Researcher: The target is LPP20, a Pseudomonas lipoprotein: MNLRTLNYLLIPLVTLLVGLSGCSSRGLPETPERAKLTDAVVHRLLSDANISESKPKSELETREGIQAAIQERRSDIGVSLPDAYWSQVEELTYRYSRETQSFQQYAISDYKRRVKAKLARASDEQLDVLIHSENMKDTVEFKQLIKNFDRDMFVLNLSMTPHTARSRYAEQMRELDRKYDVCSKVSTCWK

The starting minibinder is: MTKEKIKKIRKFIQDGLDNLEEGSYDGDEPGELYKRYLIEEVIRLLKQLPNDNFVESILKKLKAF

Computed backbone of the complex, before any changes:
């Protein structure tokens, strides 16, 4: 199994908890009560966009997930490939996974910073409307506070699927499979 | 390519550029990596368009980042 199986291991890394906001200098100090309200608005915006905030995986968790996927693939293909091949699959996939996770985490963090800056002067009542309204985007409060929503959400969505990194990984895997002549042995190879 | 698709891609490119121009990146490795990859994604969108004055003007702006 190739890109699809390995992508399942990478995708769960997308979600980041918003509540880790202790370093803000965007105007108003964030009291715990204030942070709860702004975090809830950000969480709703991300949830409505189907962007997961799962905690990022550690280096060890990432490596273990890749090793498990490799073991499943080794079992599935039914042919023996050298240990050197699998070591290189692991390293290429680890590098891609860490790079993608870092990129996605920063994109989410950057989006949260932008939204929290827009909310810095909102009243608690305005925040409550954004949190509890049936359709946030239809409210006066949204239109007043969340400037450039479509633009910034587009950029966030673009960043959640980093095409350039994915294309580079695919090329690296094709080169590796060519070096080991994998396609002559396995139909599910990188071509 | 249709005029509608070109217009949509141009809007996406402008949105990416405007977001980059408003960005504050930390100057650390994660921030610089993010900025570079976003620029590369904008360039990838540019490559879908006919090479015209719009594309040339955006490329000039991207060199400033």
């Amino acid at each position: 199994m190739n890109l699809r199986t390995l992508n399942y291991l990478l995708i769960p890394l997308v979600t980041l908890l918003v509540g880790l906001s202790g370093c803000s200098s965007r105007g108003l100090p964030e009291t715990p009560e204030r942070a709860k309200l702004t975090d809830a608005v950000v969480h709703r915006l991300l949830s409505d966009a189907n962007i997961s905030e799962s905690k990022p995986k550690s280096e060890l968790e990432t490596r273990e997930g890749i090793q498990a996927a490799i073991q499943e693939r080794r079992s599935d293909i039914g042919v023996s490939l050298p240990d050197a091949y699998w070591s290189q699959v692991e390293e290429l996939t680890y590098r891609y996974s860490r790079e993608t996770q870092s990129f996605q985490q920063y994109a989410i963090s950057d989006y949260k910073r932008r939204v929290k800056a827009k909310l810095a002067r909102a009243s608690d009542e305005q925040l409550d409307v954004l949190i509890h309204s049936e359709n946030m985007k239809d409210t006066v409060e949204f239109k007043q506070l969340i400037k450039n929503f479509d633009r910034d959400m587009f950029v966030l969505n673009l960043s959640m699927t980093p095409h350039t990194a994915r294309s580079r990984y695919a090329e690296q895997m094709r080169e590796l499979d060519r070096k080991y002549d994998v396609c002559s042995k396995v139909s599910t190879c990188w071509k | 390519m249709t005029k509608e698709k070109i217009k949509k891609i141009r809007k996406f490119i402008q949105d990416g550029l405007d977001n980059l121009e408003e960005g504050s990146y930390d100057g650390d490795e994660p921030g610089e990596l993010y900025k570079r990859y976003l620029i590369e994604e904008v360039i990838r969108l540019l490559k879908q368009l006919p090479n015209d004055n719009f594309v040339e003007s955006i490329l000039k702006k991207l060199k400033a980042f």

Modeller: The structures and the direction of each change in binding are computed predictions, unconfirmed by measurement.

Researcher: Round 1 makes D15Y and N19H in the binder's first helix. What happens?

Modeller: The design is predicted to bind more tightly and becomes the template. D15 lay against only the target's R151, while tyrosine's broad ring also covers D150 and F154. H19 keeps asparagine's hydrogen bonds to target R114 and trades one to D152 for one to D110. The binder's E22 also gains a salt bridge to R114. Either mutation could be responsible.

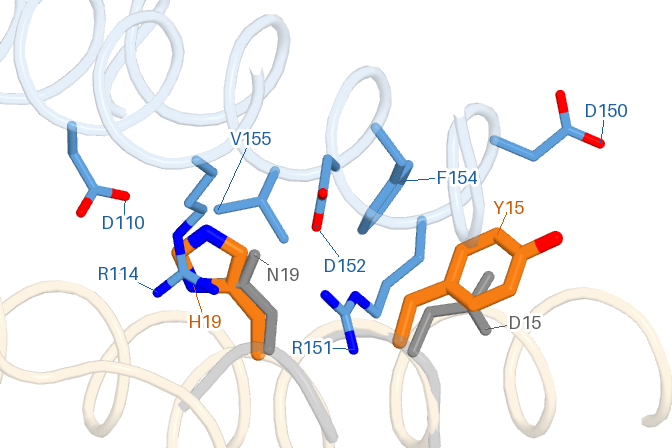
N19H and D15Y near target D110, R114, R151 and F154, with old side chains gray, new ones orange and target residues blue. These views use one predicted model apiece and draw its polar contacts as dashes; the description keeps to bonds found in a majority of the models.

Researcher: What about E22R in the first helix and Y34H in the second?

Modeller: Predicted binding is far weaker, so the template stays. No reliable bound arrangement emerges, leaving the new contacts unknown. E22 paired with the target's R114 and R151, which would probably repel an arginine. Y34 rested on target Y106, A107 and S159, a patch that the smaller histidine may fill poorly.

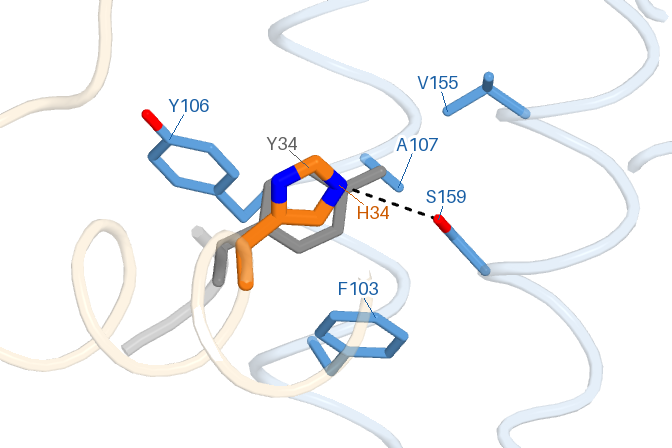
Y34H with target F103, Y106, A107 and S159.

Researcher: And D26Y, in the loop between the helices, with Y34N?

Modeller: This pair is predicted to bind much more weakly and is dropped. D26 hydrogen-bonded to the target's Y106, whereas Y26 leans on R113 instead. N34 still touches target Y106 but loses A107 and S159. Both mutations thus shrink the binder's hold around one aromatic residue, which may explain the loss.

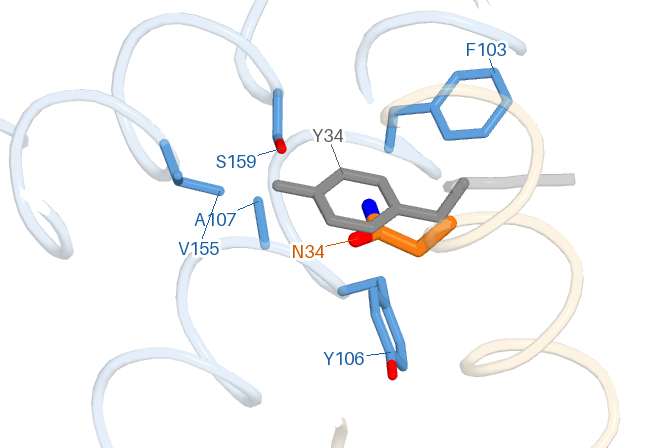
Y34N with target Y106, A107 and S159.

Researcher: Round 4 puts G31D and E41W into the second helix. How does it fare?

Modeller: It is expected to bind far more weakly. D31 meets the target's Y106, which glycine only grazed. E41 hydrogen-bonded to the backbone of target H163 and T164, and to T164's side chain. Tryptophan lies against F154 and L158 but makes none of those bonds. A carboxylate suits backbone NH groups, so I suspect an anchor is lost, though G31D may contribute.

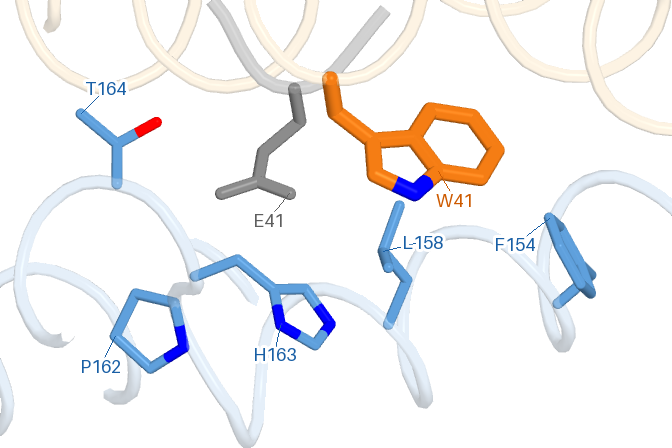
E41W with target F154, L158, H163 and T164.

Researcher: What if D26Y is paired with L38V in the second helix?

Modeller: The prediction is weaker binding, and the template is unchanged. Y26 now touches the target's Y106 and hydrogen-bonds to R113, giving up aspartate's bond to Y106. V38 still meets target V155, although a shorter, branched side chain may fit less snugly and is less comfortable in a helix.

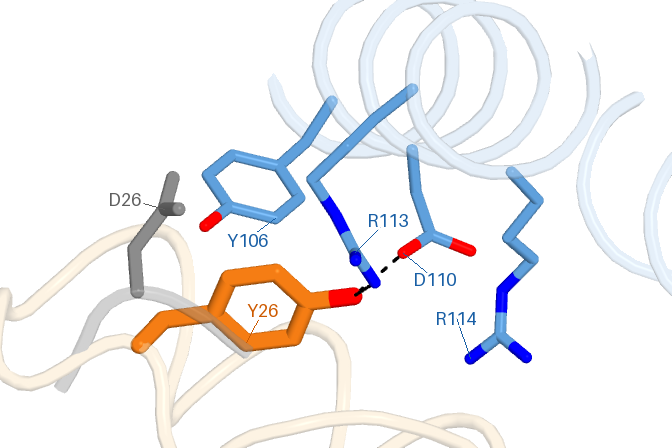
D26Y with target Y106 and R113.

Researcher: Round 6 makes F12Y in the first helix and R44F in the second.

Modeller: Together they are predicted to bind more tightly, and both join the template. Y12 sits on the target's F154 as phenylalanine did. F44 replaces a flexible, charged side chain with a flat ring against target H163. Nearby, the binder's E41 gains contact with P162 and a hydrogen bond to H163. Better packing there is plausible, but neither mutation is isolated.

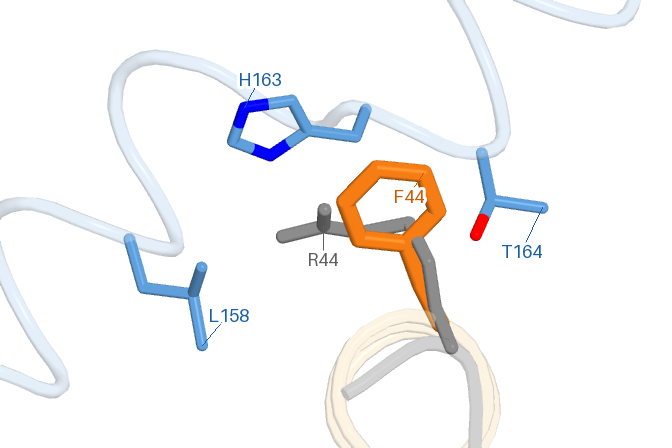
R44F with target L158, H163 and T164.

Researcher: How about Y15E, with G23A in the loop?

Modeller: Far weaker binding is predicted. E15 keeps the target's R151 but loses D150 and F154, while position 23 hardly reaches R114 with either residue. An acid beside R151 looks attractive, yet no salt bridge appears, and the ring's wider coverage probably matters more.

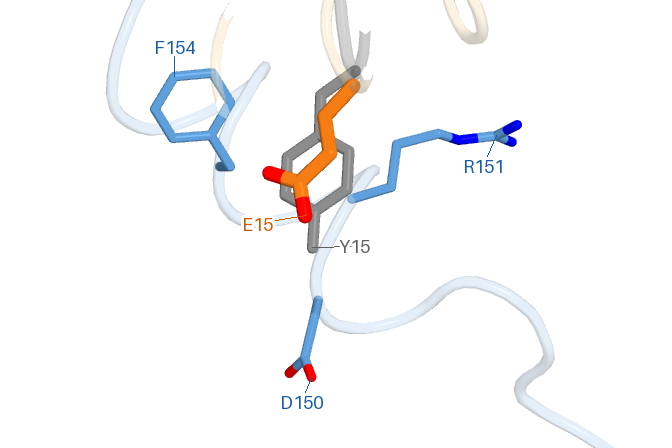
Y15E with target D150, R151 and F154.

Researcher: And Y12N with G23S?

Modeller: Predicted binding is about the same, so the template is kept. Asparagine still touches the target's F154, and serine, like glycine, only brushes R114. This suggests that the binder can manage without a ring at 12 and tolerates a small side chain at 23.

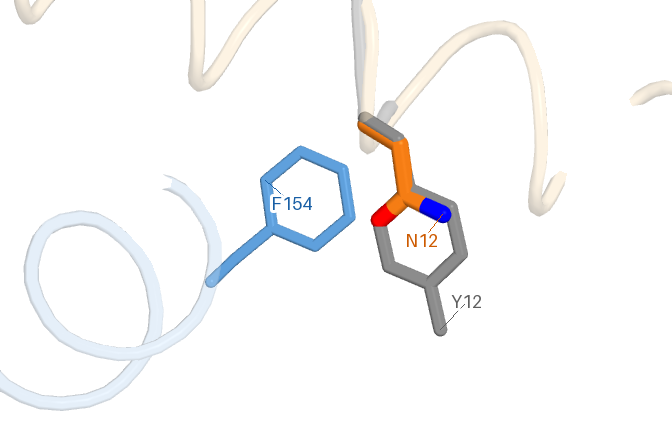
Y12N with target F154.

Researcher: Round 9 combines E22Q and Y34K. What comes of it?

Modeller: The binder is predicted to bind much more weakly. Neutral Q22 exchanges salt bridges to the target's R114 and R151 for a hydrogen bond to R151. K34 reaches target S102, F103 and Y106 but leaves A107, and its thin chain is probably a poor substitute for a ring on this largely nonpolar surface.

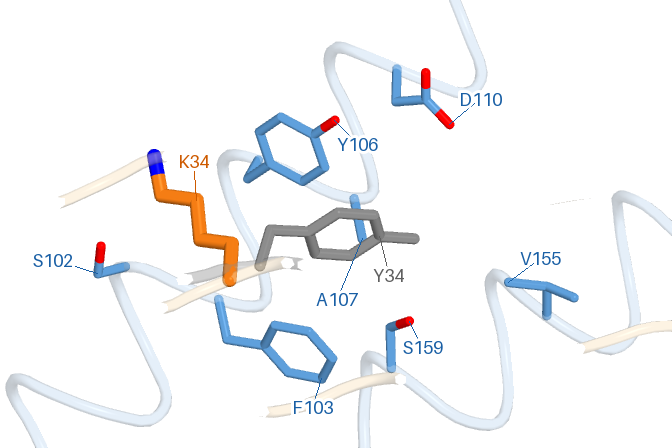
Y34K with target S102, F103, Y106 and A107.

Researcher: What do Y25F, in the loop, and F44Y do?

Modeller: They are expected to weaken binding. One removes a hydroxyl and the other adds one. Position 25 shifts from skimming the target's R114 to skimming Y106. Y44 stays on target H163, but the binder's E41 loses a hydrogen bond to that histidine. These small changes don't reveal which mutation is costly.

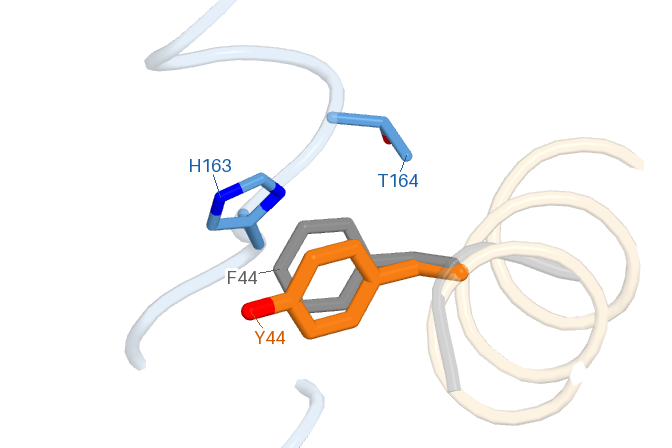
F44Y with target H163 and T164.

Researcher: Next is E22N, with E40A in the second helix.

Modeller: That design is predicted to bind more weakly. Short and uncharged, N22 scarcely reaches the target arginines that glutamate paired with. A40 nearly loses target T164, where E40 had both packing and a backbone hydrogen bond. Either loss could account for the result.

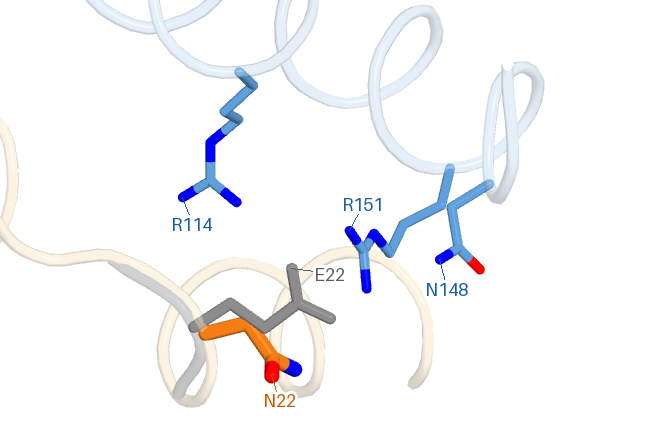
E22N with target R114 and R151.

Researcher: And P30D with Y34R, both in the second helix?

Modeller: Modelled binding becomes far weaker. Proline's ring rested on the target's Y106, which aspartate hardly touches. R34 hydrogen-bonds to target S102 and keeps F103 and Y106, but loses A107. The binder's H19 also loses its backbone bond to R114, so the disturbance seems to spread across the interface.

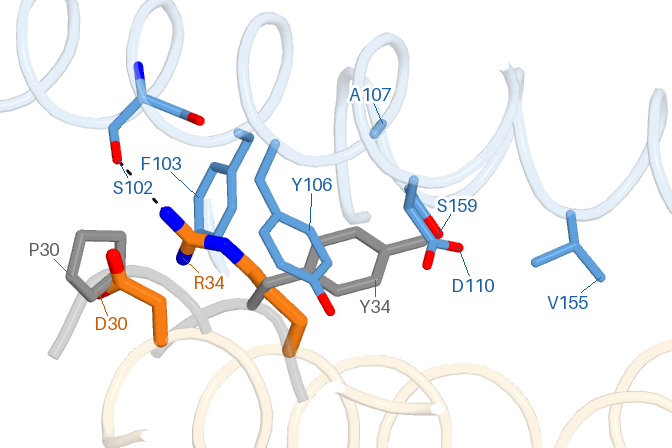
Y34R and P30D with target S102, F103, Y106 and A107.

Researcher: Round 13 tries E22D and E40Y. What is the result?

Modeller: Binding is predicted to be essentially unchanged, and the template stands. D22 retains the salt bridge to the target's R151, though not to R114. Y40 makes only glancing contact with target T164. I infer that the binder's contact at 40 is dispensable, and that negative charge at 22 matters more than length.

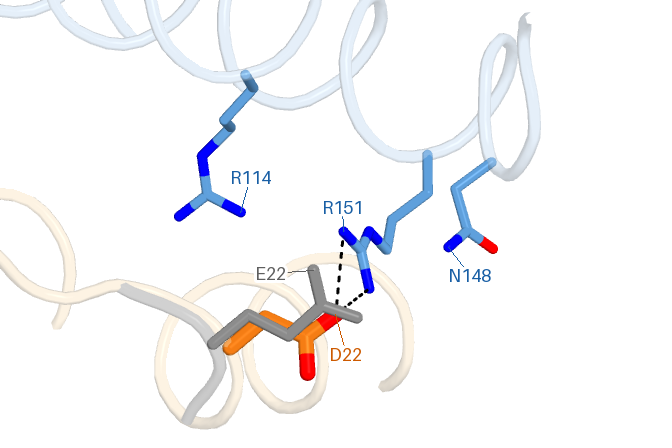
E22D with target R114 and R151.

Researcher: What about Y15D, with Y37F in the second helix?

Modeller: This one is predicted to bind more weakly. Returning to aspartate leaves position 15 touching only the target's R151. F37 keeps target F103 and swaps E99 for S159 and P162. The binder's L45 also slips off F154, so reduced cover of that exposed ring is a likely cost.

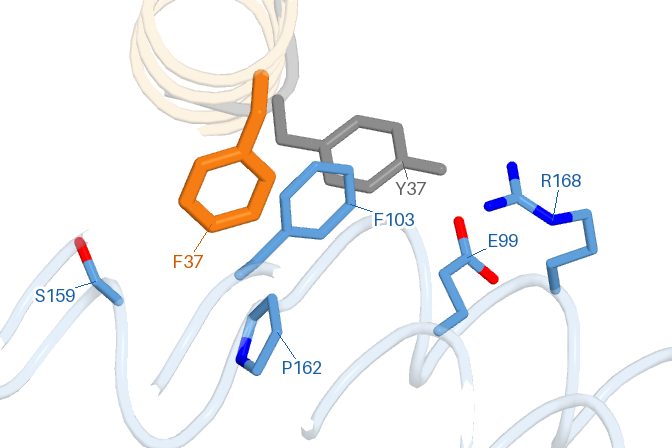
Y37F with target E99, F103, S159 and P162.

Researcher: And Y15I with E40S?

Modeller: Much weaker binding is expected. I15 touches the target's F154 but not D150 or R151, and S40 all but loses T164. The binder's E41 and L45 also come away from target L158 and F154, respectively. Hydrophobicity alone seems insufficient at 15, where tyrosine spans both charged and aromatic neighbours.

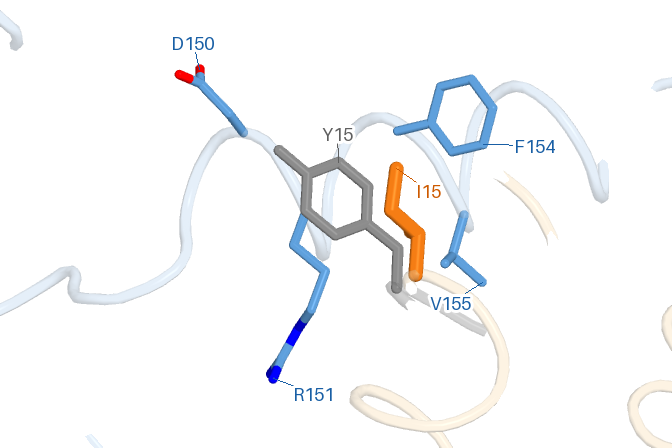
Y15I with target D150, R151 and F154.

Researcher: Round 16 pairs E22Q with E40Q.

Modeller: The pair is predicted to bind more weakly. Q22 again offers the target's R151 a hydrogen bond in place of the salt bridges, while Q40 stays against T164 without the backbone bond. Since tyrosine at 40 was tolerated, the missing charge at 22 is the likelier cause. The steeper predicted drop in round 9 also points to a cost from Y34K.

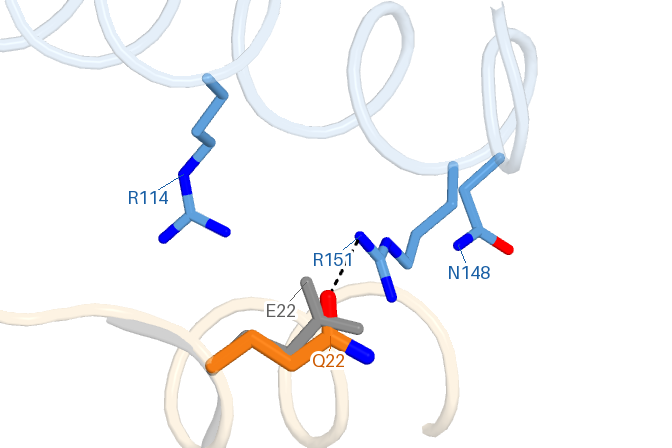
E22Q with target R114 and R151.

Researcher: How do I9L, in the first helix, and Y37N fare?

Modeller: The design is predicted to bind more tightly and becomes the template. Neither residue at 9 has a lasting contact with the target, and N37 keeps target F103 while losing E99. The contacts don't explain the gain. Leucine favors helices more than isoleucine does, so an effect within the binder is possible.

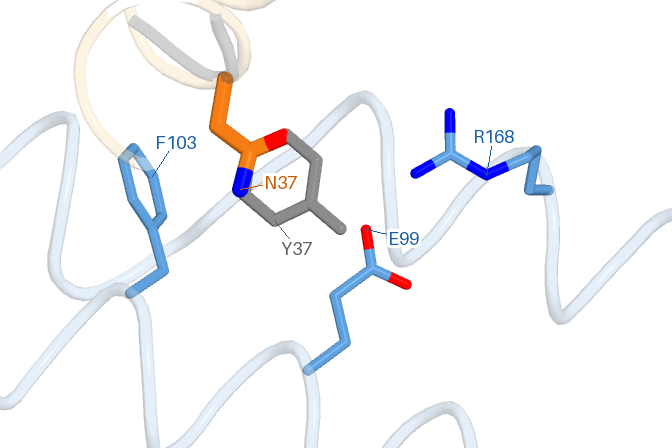
Y37N with target E99 and F103.

Researcher: What about P30G with Y34K?

Modeller: Predicted binding is far weaker, and the template is retained. G30 has no side chain to lay against the target's Y106. K34 keeps Y106 and A107 and forms a salt bridge with target D110, but loses F103 and the hydrogen bond to S159. The binder's H19 again loses its backbone bond to R114. The new charge pair apparently cannot make up for these losses.

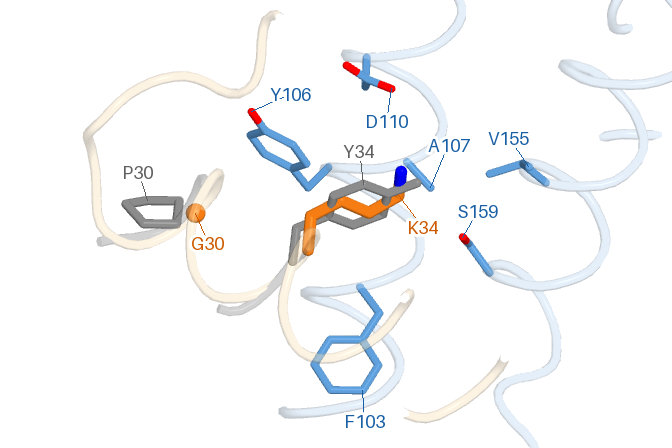
Y34K and P30G with target F103, Y106, D110 and S159.

Researcher: Which design is best overall?

Modeller: The round 17 template, carrying I9L, F12Y, D15Y, N19H, Y37N and R44F. It is predicted to bind far more tightly than the start, with a confidently modelled interface. Its sequence is: MTKEKIKKLRKYIQYGLDHLEEGSYDGDEPGELYKRNLIEEVIFLLKQLPNDNFVESILKKLKAF

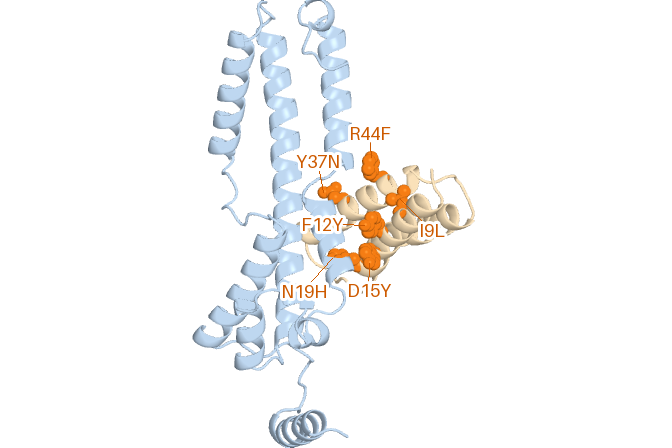
The final complex, with the target pale blue, the binder pale orange and side chains that differ from the start as orange spheres.

Researcher: So what does this target want from a binder?

Modeller: On the first helix, the predictions favor tyrosine at 15, spanning the target's D150, R151 and F154, and an acid at 22 facing R151 and R114. Between them, histidine at 19 suits target R114, D152 and V155.

On the second helix, they favor tyrosine at 34, covering the target's F103, Y106 and A107, with proline at 30 against Y106. Glutamate at 41 supplies hydrogen bonds to target H163 and T164, supported by phenylalanine at 44 on H163 and leucine at 38 on V155. Binder positions 12 and 40 look more forgiving, and 37 needs no ring.

The predictions argue against replacing either key tyrosine with the smaller or charged residues tried, neutralizing or reversing the charge at 22, putting tryptophan at 41, or trading the loop's D26 for tyrosine. Because mutations came in pairs, each single-position preference remains an inference.